# Mutations in an antibody Fv designed against an Asgard Roadblock/LAMTOR2 domain protein

Target, a Roadblock/LAMTOR2 domain-containing protein from the Asgard group: MNNESINVTAEKLLQELMEKAGASDIVLTTEEGLPCCSVHEHKGSINVEGTAAMLIDTIRSISSLLALQSIDSQDNFRHMNIRTEQGSLLICRSDHFTMALKFKGQKARRAGLATQSAKRYLDEIEELFRIFF

Starting Fv: VH: EVQLVQSGRGLVRPGGSLRLSCAASGFSFSVYPMSWVRQGPGMGLEWVSTINDDGDETYYVDSVKGRFTISRDNSKDTLFLHMTSLRAEDTAVYYCAKLLVGNYGEALATSWGQGTLVTVSS VL: DIVMTQSPSTLSASVGDRVTITCRASQSIGNELAWYQQKPGKAPKLLMYKASSLYTGVPSRFSGSGSGTEFTLTISSLQTDDFATYYCQKSDIDTSTFGPGTKVEIK

Computed backbone of the complex, before any changes:
């Protein structure tokens, strides 16, 4: 299957988001945990395949936590901002995709402000893939 | 909100020139192809021109080739149609449209501008 | 060049009626047909794509069918908001052809 045009468009969307939001890396993954595309300030700075696989595990863990709180086990997070001492990881979900945005240094303080931008770009990605596969 | 706001309305004599503009907001303008579609008074829709995302490939309906030029400025999120040697049959409402394009060249106009009336009359 | 035709050119109907509009292509276009709705003084709106798929926000009373050279758009129970002109389209990035339109009017 040649999906080059669609994947190139998705990559351009992620590149624009990375620049606007000040992220150092963005990974887009499917609901099955396969990386769809990614963009980086520096090649090889993160493990893309490992990130995609671990995002699925994160979704499952959150589902289990919610069930233990007597919250509907089919419910799950829409976004998460994980603040560390050295950075942040913003995770946003749409119907069929999960996007992880990494922030370093000073920009990590503002990672939460990127949530609405990330959701807009996910909507563009959802429309693109919904219409064409 | 995807928005395409058009300007450049005009009344022009045959043989004259006019430039239409279409300002985009609410989406990533530079990653999508764009098109112009026109509609004469009491008439149906007619595709006029398409431009790819980078602006380096353009396509025209035969009736406007050599007279119309589609262009874009991705730094200003703006699409243009430069029209020269205008004829009475070019009188129409001109719409800009955002295209969503698949891997086999299929294209859908998913968002449209409000339209710009161009009248070519002596 | 592909020629698109539509029938009827004008259709009079009442609220609640089932309405069917036909589009024909001069040669096979597979399922690569879109439908647009246009109200007087307004820009067109994308209604359907790939012959039978509803675009986002389009009511389920709209349906489409067909492949090859003959396609239909059906409105199962016409509403006041549906009085408009409907265009079919075969569109590729380097060419595009619209049908001549079908106007749906109040009876």
């Amino acid at each position: 299957m040649n999906n080059e045009s669609i994947n190139v468009t998705a990559e351009k969307l992620l590149q624009e988001l990375m620049e606007k939001a000040g992220a150092s890396d963005i990974v887009l993954t499917t609901e099955e945990g396969l990386p769809c595309c990614s963009v980086h300030e520096h090649k090889g700075s993160i493990n893309v395949e490992g990130t995609a696989a671990m995002l699925i595990d994160t979704i499952r863990s959150i589902s289990s936590l919610l069930a233990l709180q007597s919250i509907d086990s089919q419910d799950n997070f829409r976004h998460m901002n994980i603040r560390t001492e050295q950075g942040s990881l913003l995770i946003c979900r749409s119907d069929h995709f999960t996007m992880a945005l990494k922030f370093k240094g000073q920009k990590a303080r503002r990672a939460g402000l990127a949530t609405q931008s990330a959701k807009r770009y996910l909507d563009e990605i959802e429309e693109l893939f919904r219409i064409f596969f | 909100e995807v928005q395409l706001v058009q300007s450049g309305r005009g009344l022009v004599r045959p043989g004259g020139s006019l430039r239409l503009s279409c300002a985009a907001s609410g989406f990533s303008f530079s990653v999508y192809p764009m098109s112009w579609v026109r509609q004469g008074p009491g008439m149906g829709l007619e595709w006029v021109s398409t431009i790819n995302d980078d602006g380096d490939e353009t396509y025209y309906v035969d009736s406007v080739k050599g007279r119309f030029t589609i262009s874009r400025d991705n730094s200003k999120d703006t699409l243009f149609l430069h029209m020269t040697s205008l004829r009475a049959e070019d009188t129409a409402v001109y719409y800009c449209a955002k295209l969503l394009v698949g891997n086999y060249g299929e294209a859908l106009a998913t968002s449209w501008g409000q339209g710009t009336l161009v009248t070519v009359s002596s | 060049d592909i020629v698109m035709t539509q029938s009827p050119s004008t259709l009079s109907a009442s609220v609640g009626d089932r309405v069917t509009i036909t589009c024909r292509a001069s040669q096979s276009i597979g399922n690569e047909l879109a439908w647009y709705q246009q109200k007087p003084g307004k820009a067109p709106k994308l209604l359907m794509y790939k012959a039978s798929s509803l675009y986002t926000g389009v009511p389920s009373r709209f349906s489409g069918s067909g492949s090859g050279t003959e396609f239909t758009l059906t409105i199962s129970s016409l509403q006041t908001d549906d009085f408009a002109t409907y265009y079919c389209q075969k569109s590729d990035i380097d060419t595009s052809t619209f049908g001549p339109g079908t106007k749906v009017e109040i009876k």

The site is largely helical and joins the target's two ends. Near the N terminus, I6 and L13 lie among the polar S5, K12 and E16. Near the C terminus, the charged E124, E127 and R130 precede the hydrophobic I131 and F132. Heavy D53 and heavy K98 form salt bridges with K12 and E127, respectively.

Antibody residues are marked heavy or light and numbered sequentially along each chain; unmarked residues are the target's. Each variant is made from, and compared with, the incumbent, the best design so far. All structures are predicted, and the binding outcomes are computed from them rather than measured.

## Heavy F27→K + heavy N103→W + light L54→N

Heavy F27 grazes R120 and E124, and light L54 grazes R130. Heavy N103, in CDR-H3, packs against S5 and I6 and hydrogen-bonds to the I6 backbone.

For this variant, we'd expect binding to be far weaker than the incumbent's. No reliable pose emerges. Tryptophan may be too bulky beside I6, although either accompanying mutation could be responsible.

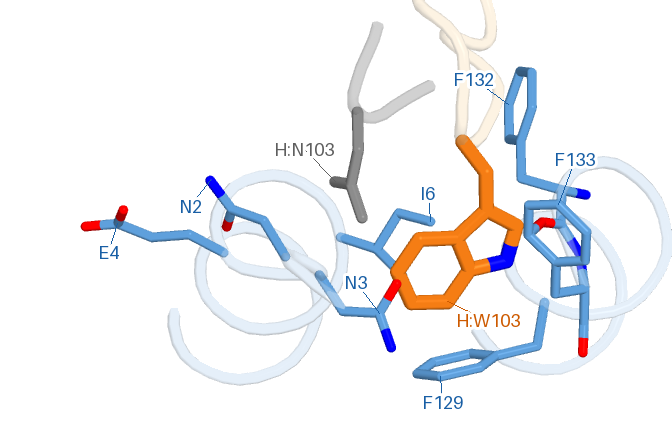
Heavy N103→W overlaid on the earlier pose near E4, I6 and F132, with the old side chain gray, the new one orange and target residues blue. Dashes in these pictures mark polar contacts in a single prediction; only those that persist from model to model count as bonds in the text.

## Heavy G26→E + light Y49→V + light D92→N

Light Y49, a framework residue, hydrogen-bonds to R130 and lies against I131. Heavy G26 brushes R120 and E124, while light D92 has no stable target contact.

The predicted affinity exceeds the incumbent's, and all three mutations are carried forward. Light V49 retains only the I131 contact, heavy E26 brushes R120, and light N92 remains out of contact. Light K50 now packs against F132 and hydrogen-bonds to its backbone. The smaller valine may let its neighbor approach, but no mutation is isolated.

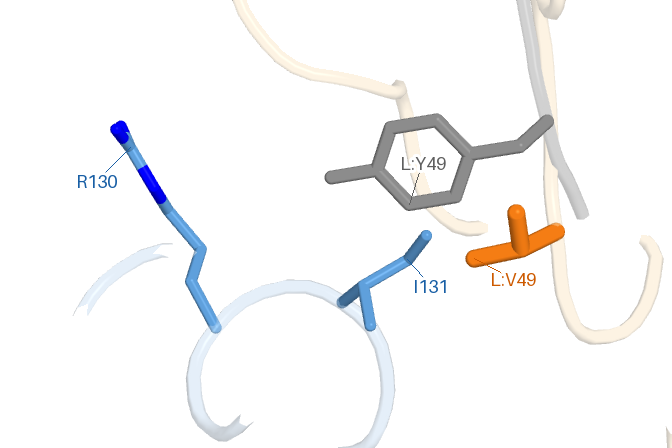
Light Y49→V beside R130 and I131.

## Heavy N103→D

In this incumbent, heavy N103 hydrogen-bonds to the backbone of N3, S5 and I6 and packs against N3, E4 and I6.

The predicted consequence is a large loss of binding, with no dependable pose. Aspartate matches asparagine in size but cannot donate hydrogen bonds to backbone carbonyls, and its charge may be unwelcome near E4.

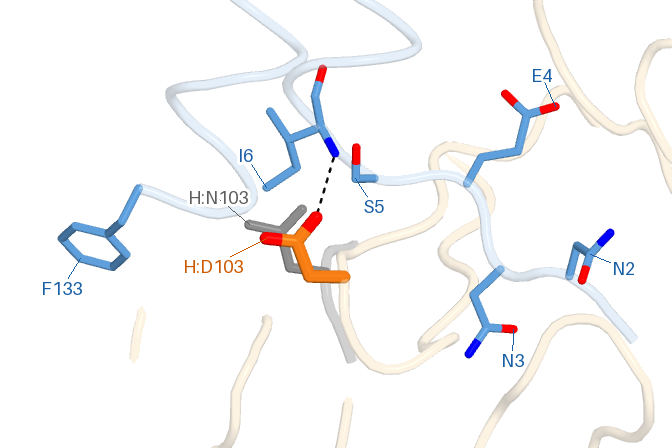
Heavy N103→D among N3, E4, S5 and I6.

## Heavy E26→G + heavy Y104→G + light V49→Y

Two of these mutations restore starting residues. Heavy E26 skims R120, light V49 rests on I131, and heavy Y104 makes no lasting contact.

We'd expect weaker binding than the incumbent's. Heavy G26 still skims R120, and light Y49 meets I131 without recovering its bond to R130. The heavy K98 salt bridge to E127 disappears, as does packing of heavy L100 and heavy L108 on I131. Either the returning tyrosine or a more flexible CDR-H3 could shift the loop.

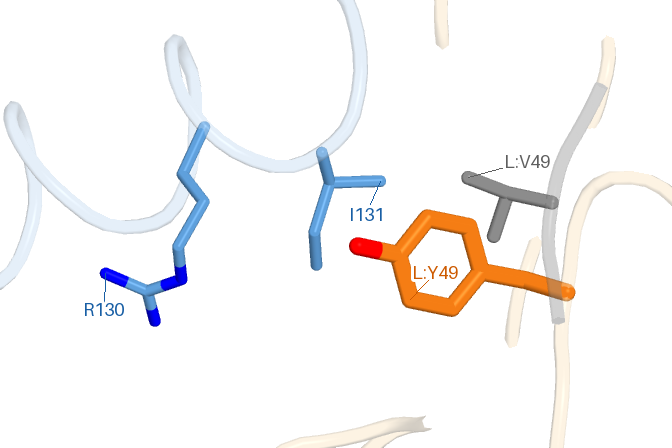
Light V49→Y beside R130 and I131.

## Heavy V31→E + light K50→I

Heavy V31, in CDR-H1, packs against K12 and L13. Light K50, in CDR-L2, holds F132 through packing and a backbone hydrogen bond.

Modelled affinity trails the incumbent's by a wide margin, and the pose is uncertain. Glutamate could pair with K12 but probably suits L13 and the nearby E16 poorly. Isoleucine cannot supply lysine's hydrogen bond, so both mutations are suspect.

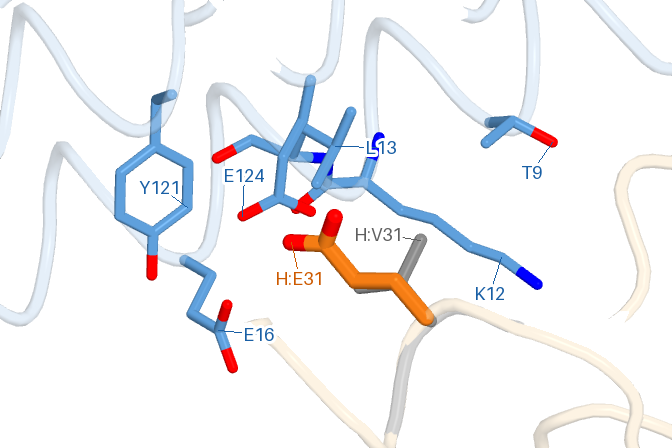
Heavy V31→E overlaid on the earlier pose near K12, L13 and E16.

## Heavy L108→S + light K50→L

Heavy L108, in CDR-H3, covers I131 and F132, and light K50 also engages F132.

The model indicates a large loss of binding and cannot place the antibody reliably. Serine offers little nonpolar surface and leucine has no side-chain donor, so the pair plausibly loosens the hold on F132 from both chains.

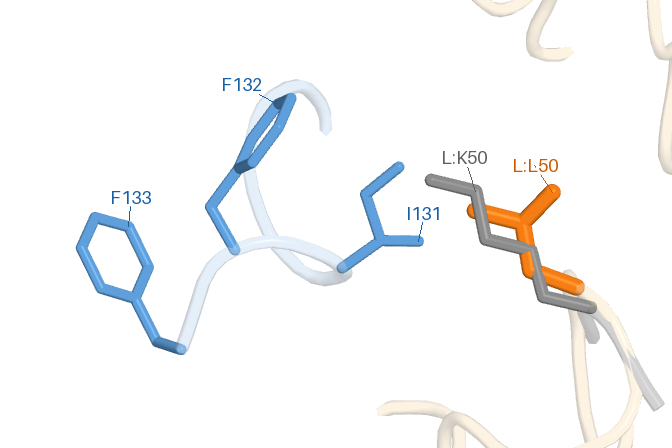
Light K50→L near I131, F132 and F133.

## Heavy E26→I + heavy G102→P

Both original residues make only glancing contacts, heavy E26 with R120 and heavy G102 with S5, I6 and F132.

Binding is expected to be far weaker than the incumbent's, and no pose is well defined. The contacts do not explain this. Proline may restrict the backbone just before heavy N103, though that effect is not tested alone.

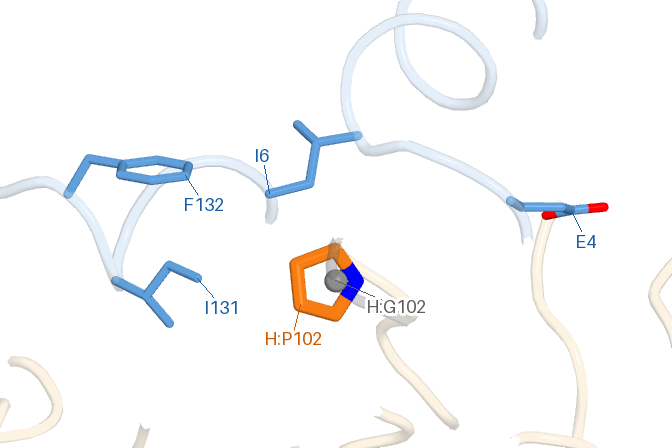
Heavy G102→P near E4, I6 and F132.

## Heavy S28→T + heavy N103→H

Heavy S28, in CDR-H1, hydrogen-bonds to E16 and E124 and also binds E124 through its own backbone. Heavy N103 holds the backbone of N3, S5 and I6.

The computed affinity falls below the incumbent's. Heavy T28 keeps the E124 bonds and packs against L13, E16 and Y121, but loses the E16 bond. Heavy H103 bonds and packs only with N3, while heavy L108 and light V49 leave I131. The added packing apparently does not offset these losses.

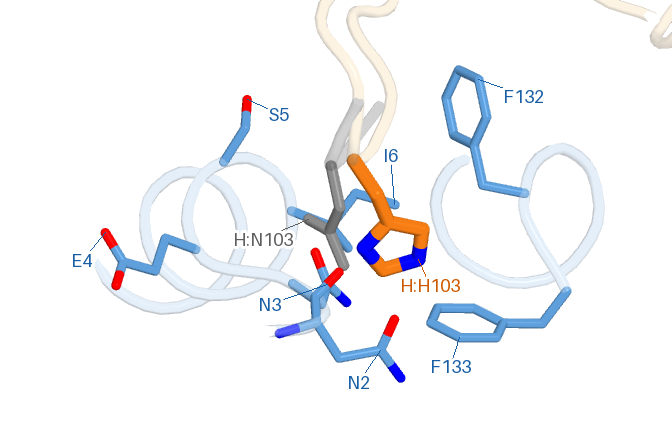
Heavy N103→H near N3, S5 and I6.

## Heavy N103→S + light K50→I + light Y55→F

Heavy N103 bonds to the target's N-terminal backbone and light K50 to the F132 backbone. Light Y55, in CDR-L2, hydrogen-bonds to E127 and rests on I131.

A large loss of binding is predicted, without a credible pose. Serine may be too short to replace asparagine, and both light-chain mutations remove hydrogen-bonding groups. Their shares cannot be separated.

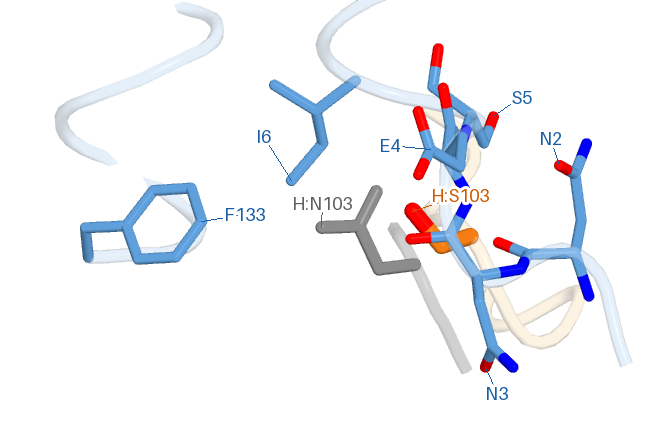
Heavy N103→S overlaid on the earlier pose near N3, S5 and I6.

## Heavy S28→L + heavy G105→T + heavy T110→I

Heavy S28 bridges E16 and E124. In CDR-H3, heavy G105 has no persistent contact and heavy T110 lightly touches E127 and I131.

We'd expect much weaker binding than the incumbent's, and the pose is unresolved. Leucine cannot hydrogen-bond to the two carboxylates through its side chain, and the other mutations may also disturb CDR-H3.

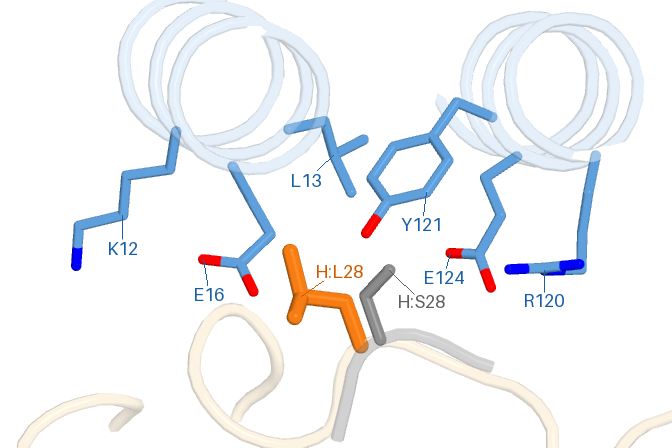
Heavy S28→L near L13, E16 and E124.

## Heavy S28→I

This mutation alone replaces the serine that bonds to E16 and E124.

Predicted affinity trails the incumbent's. Heavy I28 packs against L13, E16 and Y121 but forms none of serine's hydrogen bonds, and heavy L108 and light V49 lose I131. A small hydroxyl side chain appears to suit the two glutamates better than a branched one.

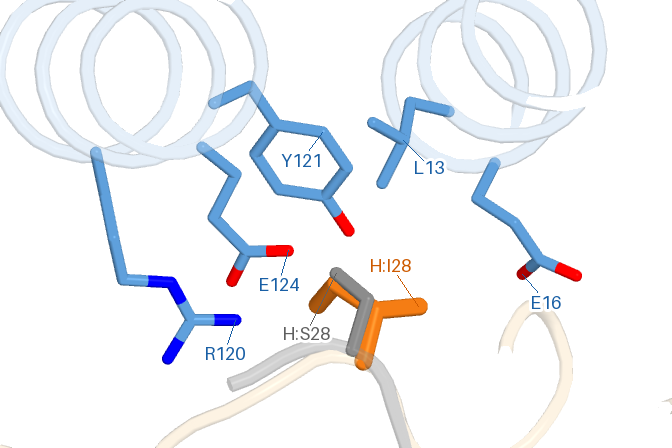
Heavy S28→I among L13, E16, Y121 and E124.

## Light Y55→I

Light Y55 hydrogen-bonds to E127 and packs against I131.

The predicted result is a gain in binding, and this variant becomes the incumbent. Light I55 keeps only the I131 contact. Elsewhere, heavy S28 gains packing on Y121 and heavy L108 loses I131. A compact aliphatic group may fit I131 better, and the lost bond may matter little because E127 also pairs with heavy K98.

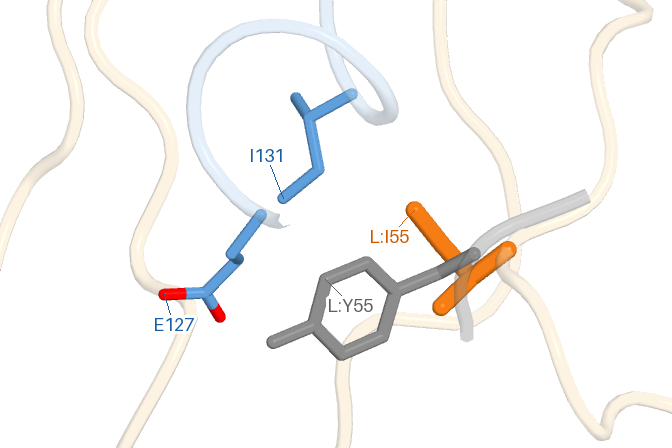
Light Y55→I beside E127 and I131.

## Heavy Y32→L + heavy E57→K

Heavy Y32, in CDR-H1, packs against E124 and hydrogen-bonds to it. Heavy E57, in CDR-H2, has no stable target contact.

Binding is expected to be stronger than the incumbent's, and both mutations are kept. Heavy L32 only grazes T9, and heavy K57 stays out of contact. Heavy S28 gains a hydrogen bond to E124 but loses Y121, and heavy N103 releases the N3 backbone. Removing tyrosine may open E124 to the serine, although the charge reversal could also contribute.

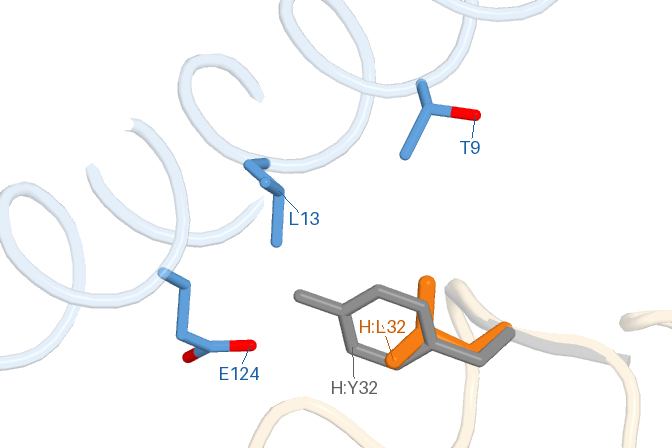
Heavy Y32→L near T9, L13 and E124.

## Heavy E106→I + heavy T110→R

These CDR-H3 residues meet the hydrophobic patch, heavy E106 at F132 and heavy T110 at I131.

Computed affinity is far below the incumbent's, with no trustworthy pose. Arginine may crowd I131 despite the nearby E127, while isoleucine may alter the loop's shape. Neither is isolated.

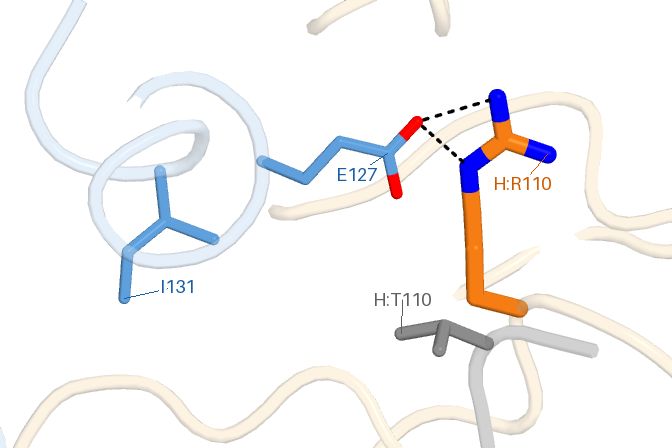
Heavy T110→R beside E127 and I131.

## Heavy V31→Q + heavy L100→R

Heavy V31 lies against K12 and L13. Heavy L100, in CDR-H3, packs against E127, L128 and F132.

The model points to a large loss of binding and finds no convincing pose. Both mutations put polar groups against nonpolar surfaces. Burying arginine beside L128 and F132 is probably costly, even with E127 close.

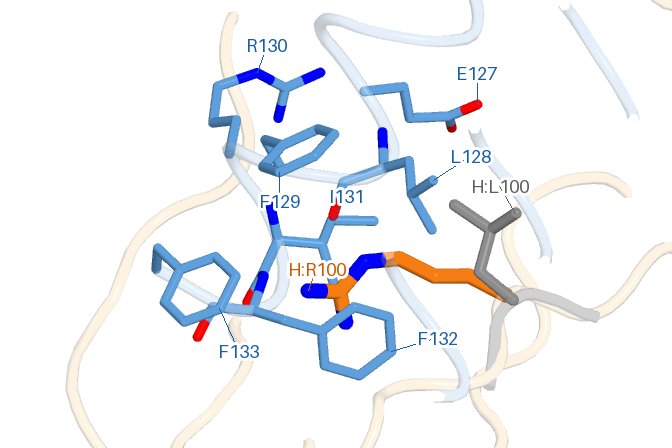
Heavy L100→R overlaid on the earlier pose near E127, L128 and F132.

## Heavy N103→H

Heavy N103 now packs against E4 and I6 and hydrogen-bonds to the S5 and I6 backbone.

For this single mutation, we'd expect binding to be far weaker than the incumbent's. Heavy H103 retains only packing on I6. The ring probably cannot reproduce the amide's bonding geometry, consistent with the earlier histidine variant.

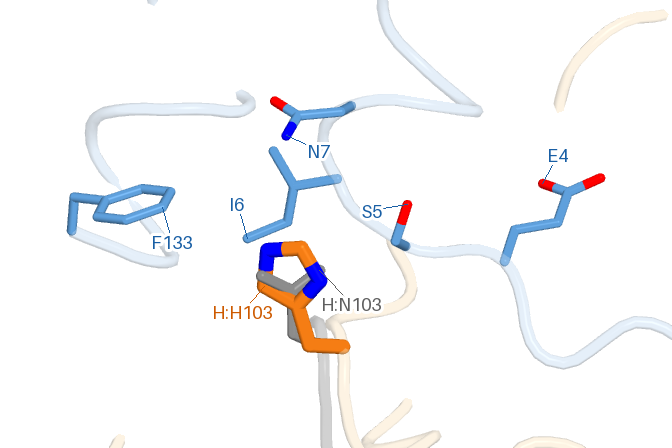
Heavy N103→H near E4, S5 and I6.

## The final design

The best design carries heavy G26→E + heavy Y32→L + heavy E57→K + light Y49→V + light Y55→I + light D92→N. Its interface is modelled with confidence, and its predicted binding is far stronger than the starting design's.

Final Fv: VH: EVQLVQSGRGLVRPGGSLRLSCAASEFSFSVLPMSWVRQGPGMGLEWVSTINDDGDKTYYVDSVKGRFTISRDNSKDTLFLHMTSLRAEDTAVYYCAKLLVGNYGEALATSWGQGTLVTVSS VL: DIVMTQSPSTLSASVGDRVTITCRASQSIGNELAWYQQKPGKAPKLLMVKASSLITGVPSRFSGSGSGTEFTLTISSLQTDDFATYYCQKSNIDTSTFGPGTKVEIK

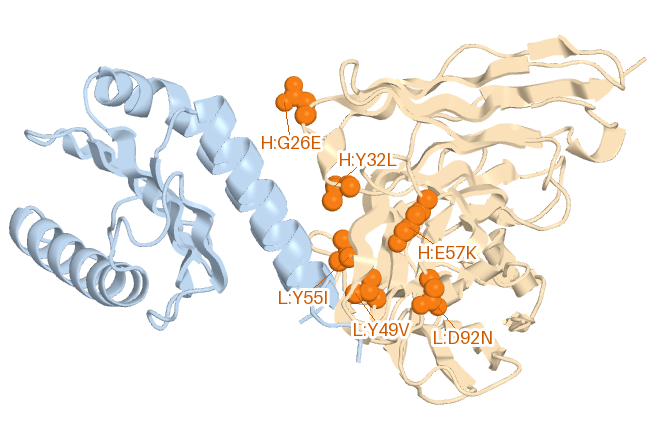
The final complex, with the target pale blue, the antibody pale orange and side chains that differ from the start as orange spheres.

## What the target favors in a binder

The predictions favor precisely fitted polar groups at two positions: asparagine at heavy 103 against the S5 and I6 backbone, and serine at heavy 28 between E16 and E124. Aspartate or histidine at the former, and isoleucine at the latter, each lower predicted affinity on their own.

The hydrophobic surfaces appear to prefer aliphatic partners: heavy V31 on L13, heavy L100 on L128 and F132, heavy L108 on F132, and light I55 on I131. Heavy E106 and heavy T110 add packing around F132 and I131, and light K50 supplies a donor for the F132 backbone. Light T56 bonds to R130, and heavy D53 and heavy K98 pair with K12 and E127, though these three are never varied.

Smaller aliphatic residues are favored over tyrosine at light 55 and, less certainly, at light 49 and heavy 32, even at the cost of a hydrogen bond. Combined mutations suggest avoiding polar or charged replacements at heavy 31, 100 and 108, nonpolar ones at light 50, and changes to the glycines at heavy 102 and 105.